User: The target is small ribosomal subunit protein uS10c: MASNQQLKIRIQLRSYDSSLLENSCEQIIEAAKRTDATAVGPIPLPTKKKIYCVLRSPHVDKDSREHFEIRVHRRIIDLYLPSSKTIDTLTRLDLPAGVDVEVKL

The starting nanobody, numbered sequentially, is: QLQLVESGGGLVQAGGSLRLSCTASGRSYTMGWFRQGPGKEREFVARIVIIGDLTYYADSVKGRFTISRDNAKNTLYLQMNSLKSEDTAVYYCAASNSIIVRYEYNYSSWGKGTRVTVSS

The predicted pose of the binder on its target:
């Protein structure tokens, strides 16, 4: 079991703020370009909707509840042939806290 | 969420060595060690990224601590040499699938911790 098969890394980004998301995608792509890895994307995924139910008063009454919809924007970036320098650069990025960046293994 | 179980803590004299282990229920992109000393905030100690086994250390432990992993056993290790009284802390194993692991909140899975006491 000696072969290394990490020729591709899939990165999923999520944010409530589409502007933060796009900026974060650009930083990842630039980091890949700077370290000679090939970036494909960002590829948009369907926006997820989250519905929150908020009570108007301390006493629970279903007729007094409010419903809010929040959209979670999503993007995928695939990195091909990432080097150790690529990984080091990505690990050290300072992205805003409102962007969640997950490596899909 | 990964399940993380630390072991190997104990009492050791200054200048001594200790090896901590953390068994994980699965794989993650990054695994690492944090510690919290008496009356202090929890601080980063070391991390290892699954790709290329890239390691990173806090300045206070560089040259004395070595992080490593056994992929077959899903086990993370921290070899602590030349221990000092300032290394006394509860050591926590942590894991993250976030590509960004700059901050403590980037780690989504945590163990319960193992206590290390370094006597002078």
């Amino acid at each position: 079991m000696a072969s290394n098969q990490q020729l591709k890394i899939r990165i999923q980004l999520r944010s409530y703020d589409s502007s933060l998301l796009e900026n974060s995608c650009e930083q990842i792509i630039e980091a890949a370009k700077r370290t000679d890895a090939t970036a494909v994307g960002p590829i948009p995924l369907p926006t997820k909707k989250k519905i929150y139910c908020v009570l108007r008063s301390p006493h629970v009454d279903k007729d007094s509840r409010e419903h809010f919809e929040i959209r979670v924007h999503r993007r995928i970036i695939d990195l091909y042939l990432p080097s150790s320098k690529t990984i080091d650069t990505l690990t050290r990025l300072d992205l805003p806290a409102g962007v969640d960046v997950e490596v899909k293994l | 969420q990964l399940q993380l179980v630390e072991s190997g803590g104990g009492l050791v004299q200054a200048g001594g060595s200790l090896r901590l282990s953390c068994t994980a229920s699965g794989r993650s992109y990054t695994m690492g060690w944090f510690r919290q000393g008496p009356g202090k905030e929890r601080e980063f100690v070391a991390r290892i990224v699954i790709i290329g086994d890239l390691t990173y250390y806090a300045d206070s432990v560089k040259g004395r601590f070595t992080i490593s992993r056994d992929n077959a056993k899903n086990t993370l290790y921290l070899q602590m040499n030349s221990l000092k009284s300032e290394d006394t802390a509860v050591y926590y194993c942590a894991a993250s699938n976030s590509i960004i692991v700059r901050y403590e909140y980037n780690y989504s899975s945590w163990g319960k911790g193992t206590r290390v006491t370094v006597s002078s």

Reply: All structures and outcomes here are computed predictions, not measurements.

User: What does glycine in place of the binder's Arg102 do?

Reply: It is computed to be unfavorable, so the starting design remains the baseline. Arg102 has no stable target contact, yet with glycine the binder cannot be placed reliably. Added loop flexibility may be responsible.

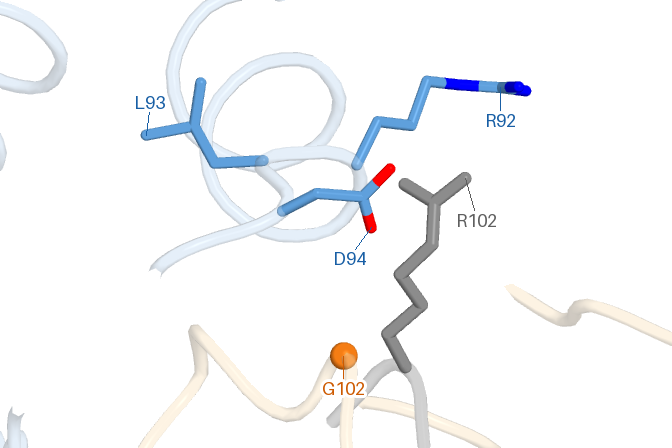
Glycine (orange) in place of Arg102 (gray), with target Arg92, Leu93 and Asp94 (blue). Each close-up shows one of several predicted models, with close polar atoms joined by dashes; the discussion ignores those that don't recur across predictions.

User: And tyrosine in place of Arg102, with histidine in place of Tyr103?

Reply: The pair is computed to be neutral and is dropped. Neither old residue steadily touches the target. Tyr102 hydrogen-bonds to the target's Leu90 backbone and His103 meets its Ala97, but the pose shifts and binder Asn97 loses its backbone bond to target Val103, perhaps cancelling the gains.

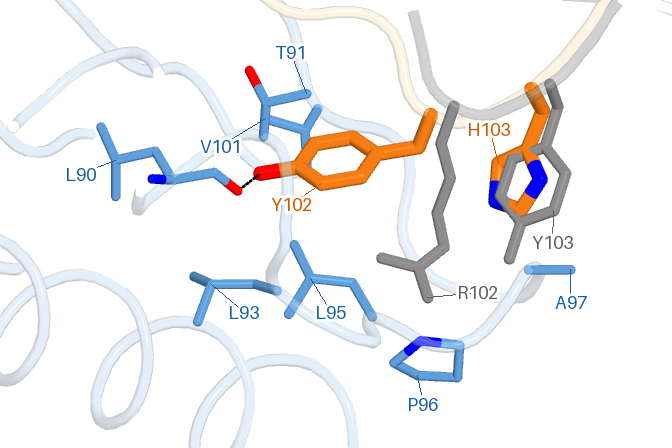
Tyrosine and histidine in place of Arg102 and Tyr103, the old binder overlaid on the new pose, with target Leu90 and Ala97.

User: What about arginine in place of Asn97?

Reply: This replacement is computed to be favorable and becomes the baseline. Arginine keeps the backbone bond to target Val103 and adds salt bridges to target Asp100 and Glu102. Pairing with these acids probably outweighs repulsion from the target's nearby Arg14.

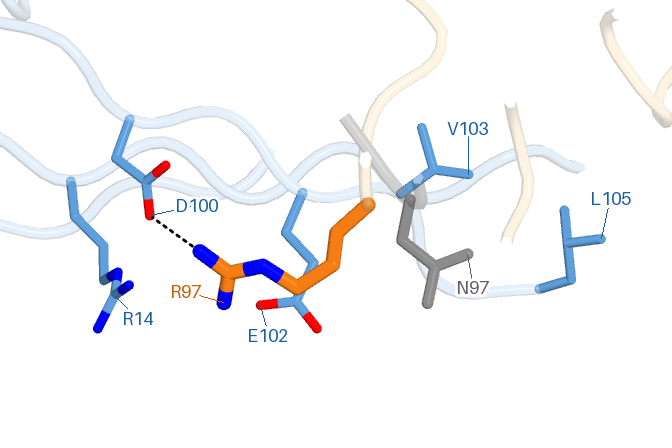
Arginine in place of Asn97, with target Arg14, Asp100, Glu102 and Val103.

User: Tyrosine in place of Arg47?

Reply: The computed effect is neutral, so arginine stays. Tyrosine packs against and hydrogen-bonds to target Thr91, which arginine only grazes, but the closer contact brings no evident benefit.

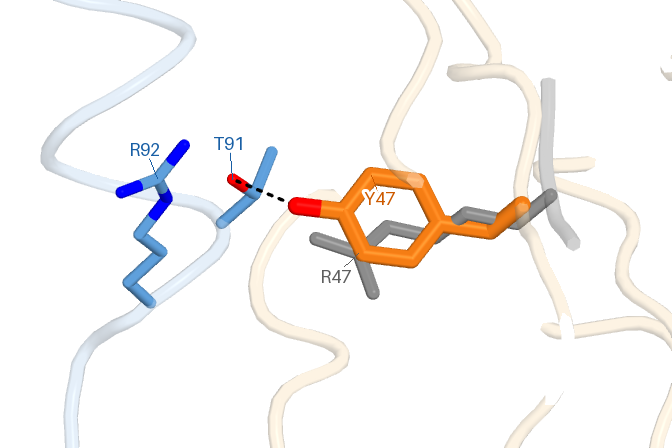
Tyrosine in place of Arg47, with target Thr91 and Arg92.

User: How does leucine in place of both Tyr56 and Arg102 fare?

Reply: It is computed to be unfavorable, and the baseline holds. Tyr56's hydrogen bond to target Asp88 disappears, as do those Arg102 now makes to the backbone of target Thr91 and Arg92. The leucines make only limited contact, and either replacement could be responsible.

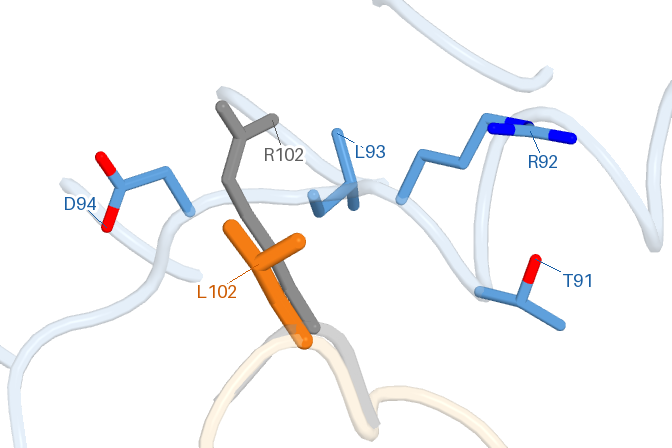
Leucine in place of Arg102, with target Thr91 through Asp94.

User: Tryptophan in place of both Ser98 and Ile100?

Reply: This trial is computed to be strongly unfavorable and is discarded. Ser98 lies against target Val101, while Ile100 nestles among target Ile28, Leu93, Leu95 and Val101. With the tryptophans, no dependable pose emerges, possibly because one or both rings are too bulky.

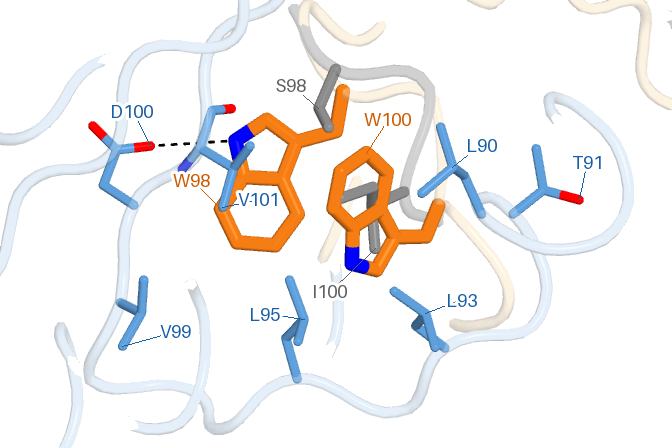
Tryptophan in place of Ser98 and Ile100, with target Leu93, Leu95 and Val101.

User: What about threonine in place of Val101, plus arginine in place of Tyr103?

Reply: Together they are computed to be favorable, and both join the baseline. Arg103 forms a salt bridge with target Asp94, where tyrosine offered a hydrogen bond and packing. Thr101 only brushes target Thr91, losing valine's backbone bond, while binder Arg47 gains a bond to that backbone. Charge pairing plausibly helps, though this trial isolates neither replacement.

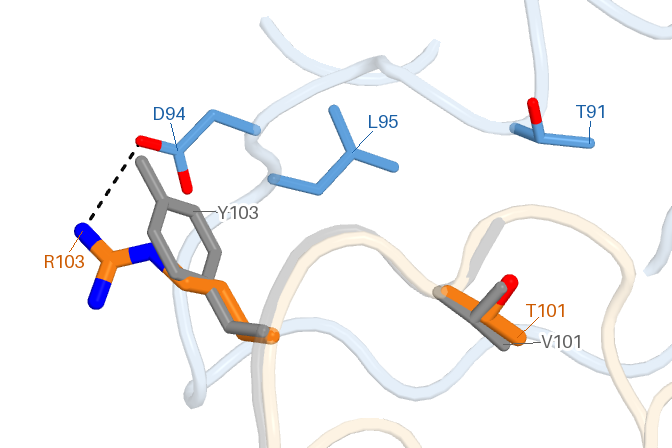
Threonine and arginine in place of Val101 and Tyr103, with target Thr91 and Asp94.

User: Lysine in place of Ile100?

Reply: Lysine is computed to be strongly unfavorable, so isoleucine remains. It keeps target Leu95 and hydrogen-bonds to the backbone of target Pro96 and Val99, but abandons Ile28 and Leu93. This hydrophobic patch likely suits a charged group poorly.

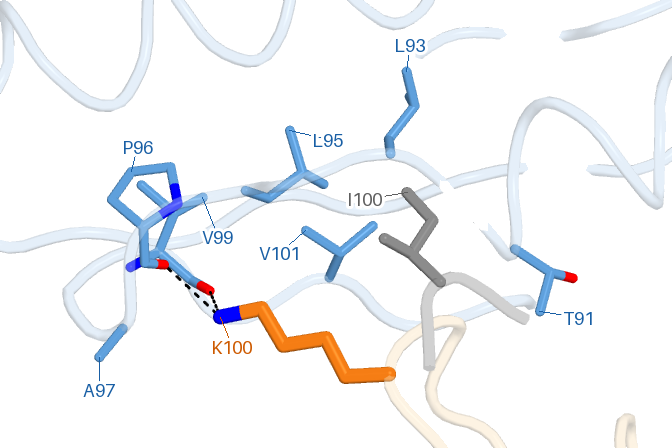
Lysine in place of Ile100, with target Leu93, Leu95, Pro96 and Val99.

User: Aspartate in place of Ser108?

Reply: It is computed to be favorable and is carried forward. Neither residue consistently touches the target, so the contacts do not explain the gain.

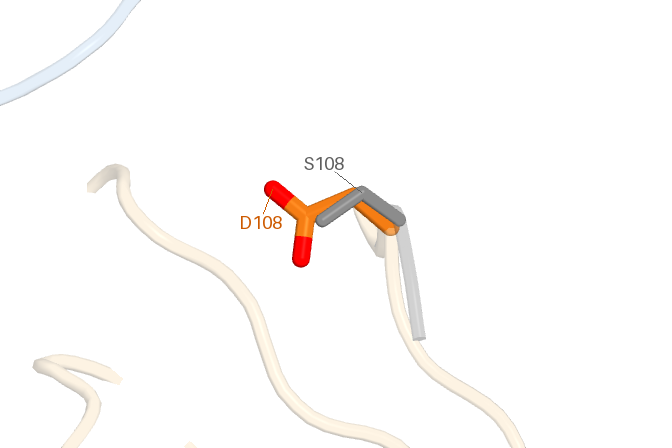
Aspartate in place of Ser108, with no target residue close enough to draw.

User: What happens with isoleucine in place of Tyr29?

Reply: Computed to be favorable, it enters the baseline. Both side chains rest against target Val103 and Leu105, and binder Ile100 now regains contact with target Val101. A compact aliphatic group may fit this nonpolar surface better than tyrosine's ring.

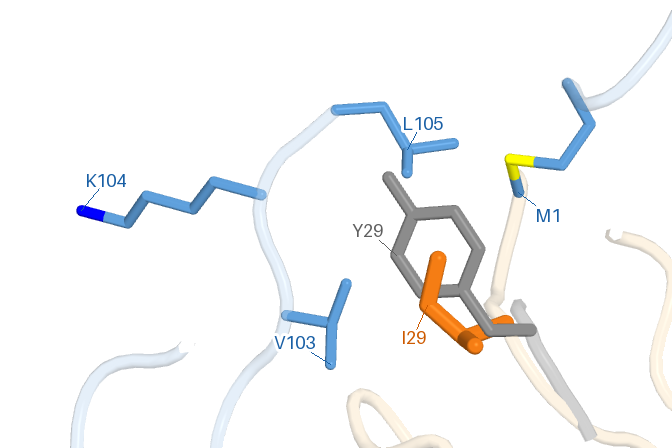
Isoleucine in place of Tyr29, with target Val103 and Leu105.

User: Glycine in place of Thr101?

Reply: That is computed to be strongly unfavorable, and threonine stays. In this baseline Thr101 hydrogen-bonds to target Thr91. Glycine hardly reaches it, and binder Arg47 and Ile99 also lose their bonds to it, although Tyr56 gains one. Threonine may help hold the loop in shape.

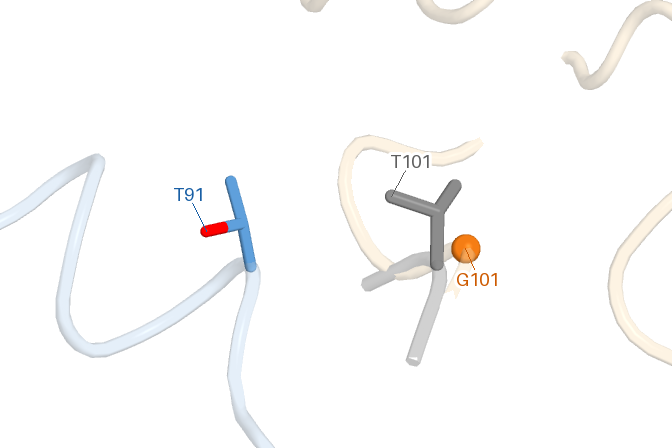
Glycine in place of Thr101, with target Thr91.

User: And proline in place of Arg47?

Reply: Proline is computed to be highly unfavorable and is not kept. Arginine's hydrogen bond to target Thr91 vanishes, along with binder Tyr56's bond to target Asp88. Since tyrosine is tolerated here in an earlier trial, proline may be distorting the supporting strand as well as removing a bond.

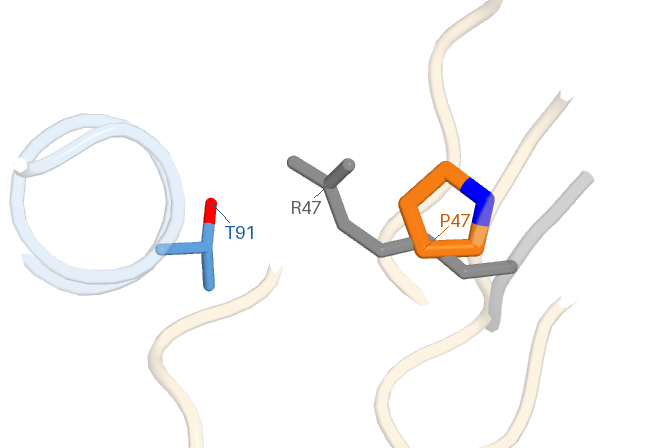
Proline in place of Arg47, with target Thr91.

User: Phenylalanine in place of Arg102?

Reply: This is computed to be neutral, leaving the baseline unchanged. Phenylalanine loses the bond to target Arg92 but retains the backbone bond to Thr91 and packing against Arg92 and Asp94. A large side chain appears able to serve here without a charge.

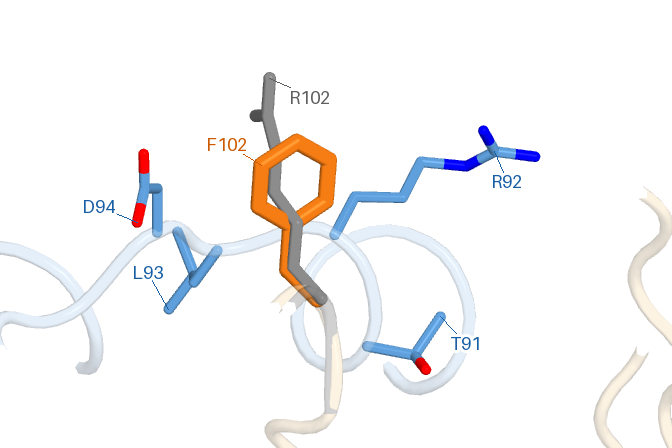
Phenylalanine in place of Arg102, with target Thr91 through Asp94.

User: How about valine in place of Ile51?

Reply: It is computed to make little difference, so isoleucine is retained. Both contact target Ile87 and Leu105, suggesting that the extra carbon is dispensable.

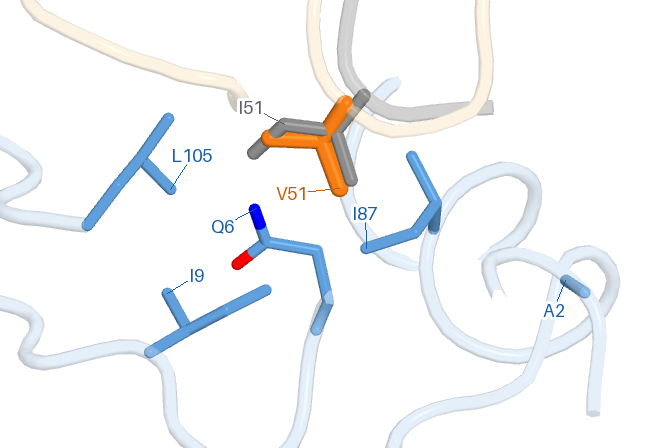
Valine in place of Ile51, with target Ile87 and Leu105.

User: Isoleucine in place of Arg27?

Reply: The replacement is computed to be neutral and is set aside. Neither side chain makes lasting contact with the target, which fits that indifference.

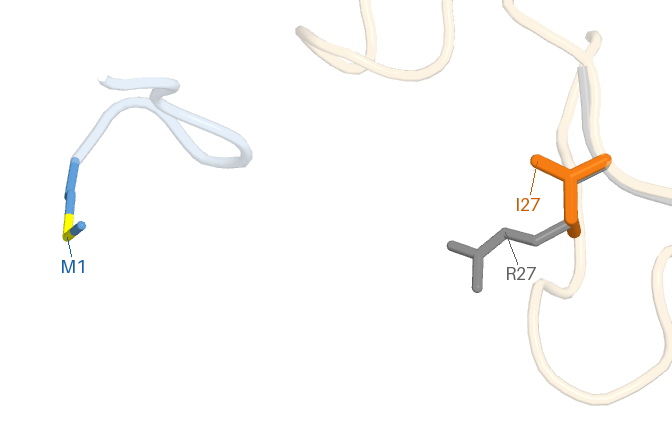
Isoleucine in place of Arg27, with target Met1.

User: What does leucine in place of Arg103 do?

Reply: It is computed to be unfavorable, so arginine stays. The salt bridge to target Asp94 gives way to a glancing touch. Binder Arg102 pairs with that acid instead, apparently without making up the loss, which supports a role for positive charge at position 103.

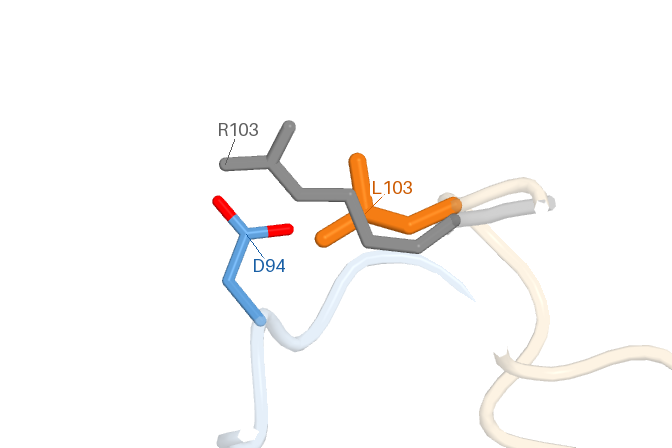
Leucine in place of Arg103, with target Asp94.

User: Serine in place of Ile99?

Reply: Serine is computed to be strongly unfavorable, and the baseline stands. Ile99 sits against target Ile87, Leu90, Thr91 and Val103, with its backbone bonded to Thr91. The variant has no reliable pose, probably because small, polar serine cannot fill this largely hydrophobic site.

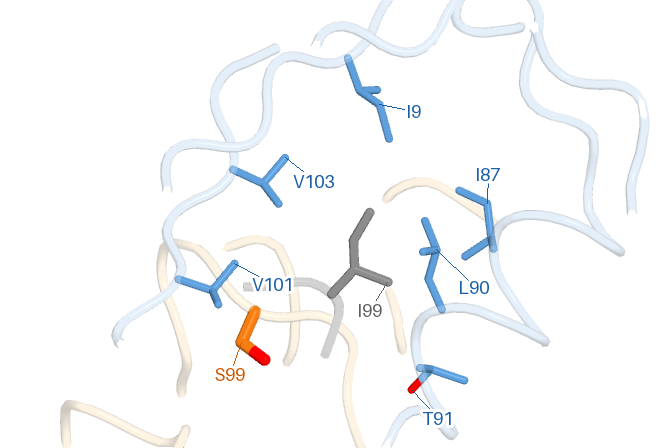
Serine in place of Ile99, overlaid on the earlier pose, with target Ile87, Leu90, Thr91 and Val103.

User: Phenylalanine in place of Ile100?

Reply: The computed outcome is neutral, and isoleucine stays. The ring keeps isoleucine's partners and also reaches target Ile11 and Leu90. The patch seems to accept a larger hydrophobic group without rewarding it.

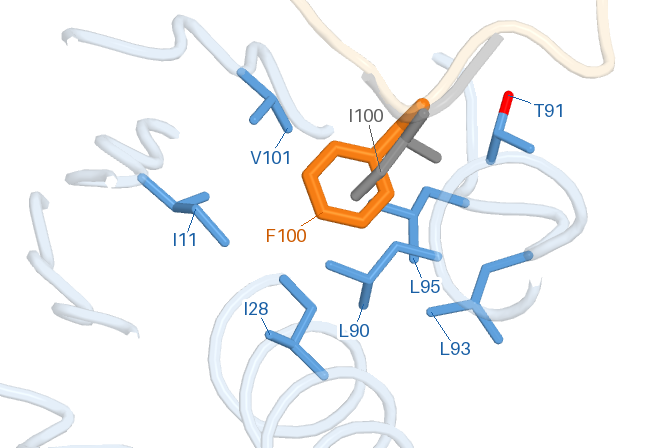
Phenylalanine in place of Ile100, with target Ile11, Ile28, Leu90, Leu93 and Leu95.

User: Which design is best overall?

Reply: It carries isoleucine in place of Tyr29, arginine in place of Asn97 and Tyr103, threonine in place of Val101, and aspartate in place of Ser108. It is computed to be far more favorable than the start, with a confidently predicted interface.

Its sequence is: QLQLVESGGGLVQAGGSLRLSCTASGRSITMGWFRQGPGKEREFVARIVIIGDLTYYADSVKGRFTISRDNAKNTLYLQMNSLKSEDTAVYYCAASRSIITRREYNYDSWGKGTRVTVSS

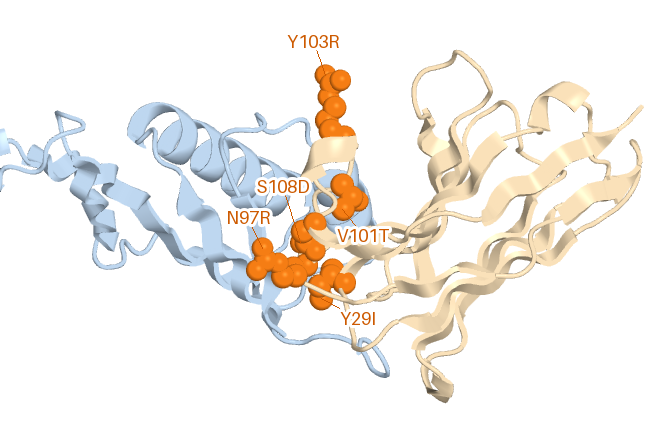
The final complex, with the target pale blue, the binder pale orange and the changed side chains as orange spheres.

User: What does this target want from a binder?

Reply: The predictions favor a hydrophobic center: binder Ile99 against target Ile87, Leu90 and Val103, and isoleucine or phenylalanine at binder position 100 against target Ile28, Leu93 and Leu95. Compact aliphatic residues at binder positions 29 and 51 cover the surface around target Leu105.

Around that center, they favor binder arginines at 97, facing target Asp100 and Glu102, and at 103, facing target Asp94. Binder Arg47, Tyr56 and Thr101 supply hydrogen bonds to the target helix bearing Asp88 and Thr91. Binder position 102 takes arginine or phenylalanine, and aspartate is preferred at 108 for unclear reasons.

They disfavor serine at binder position 99, lysine at 100, leucine at 103, glycine at 101 or 102, and proline at 47, as well as paired tryptophans at 98 and 100 or paired leucines at 56 and 102. Extra contacts alone do not reliably improve predicted binding.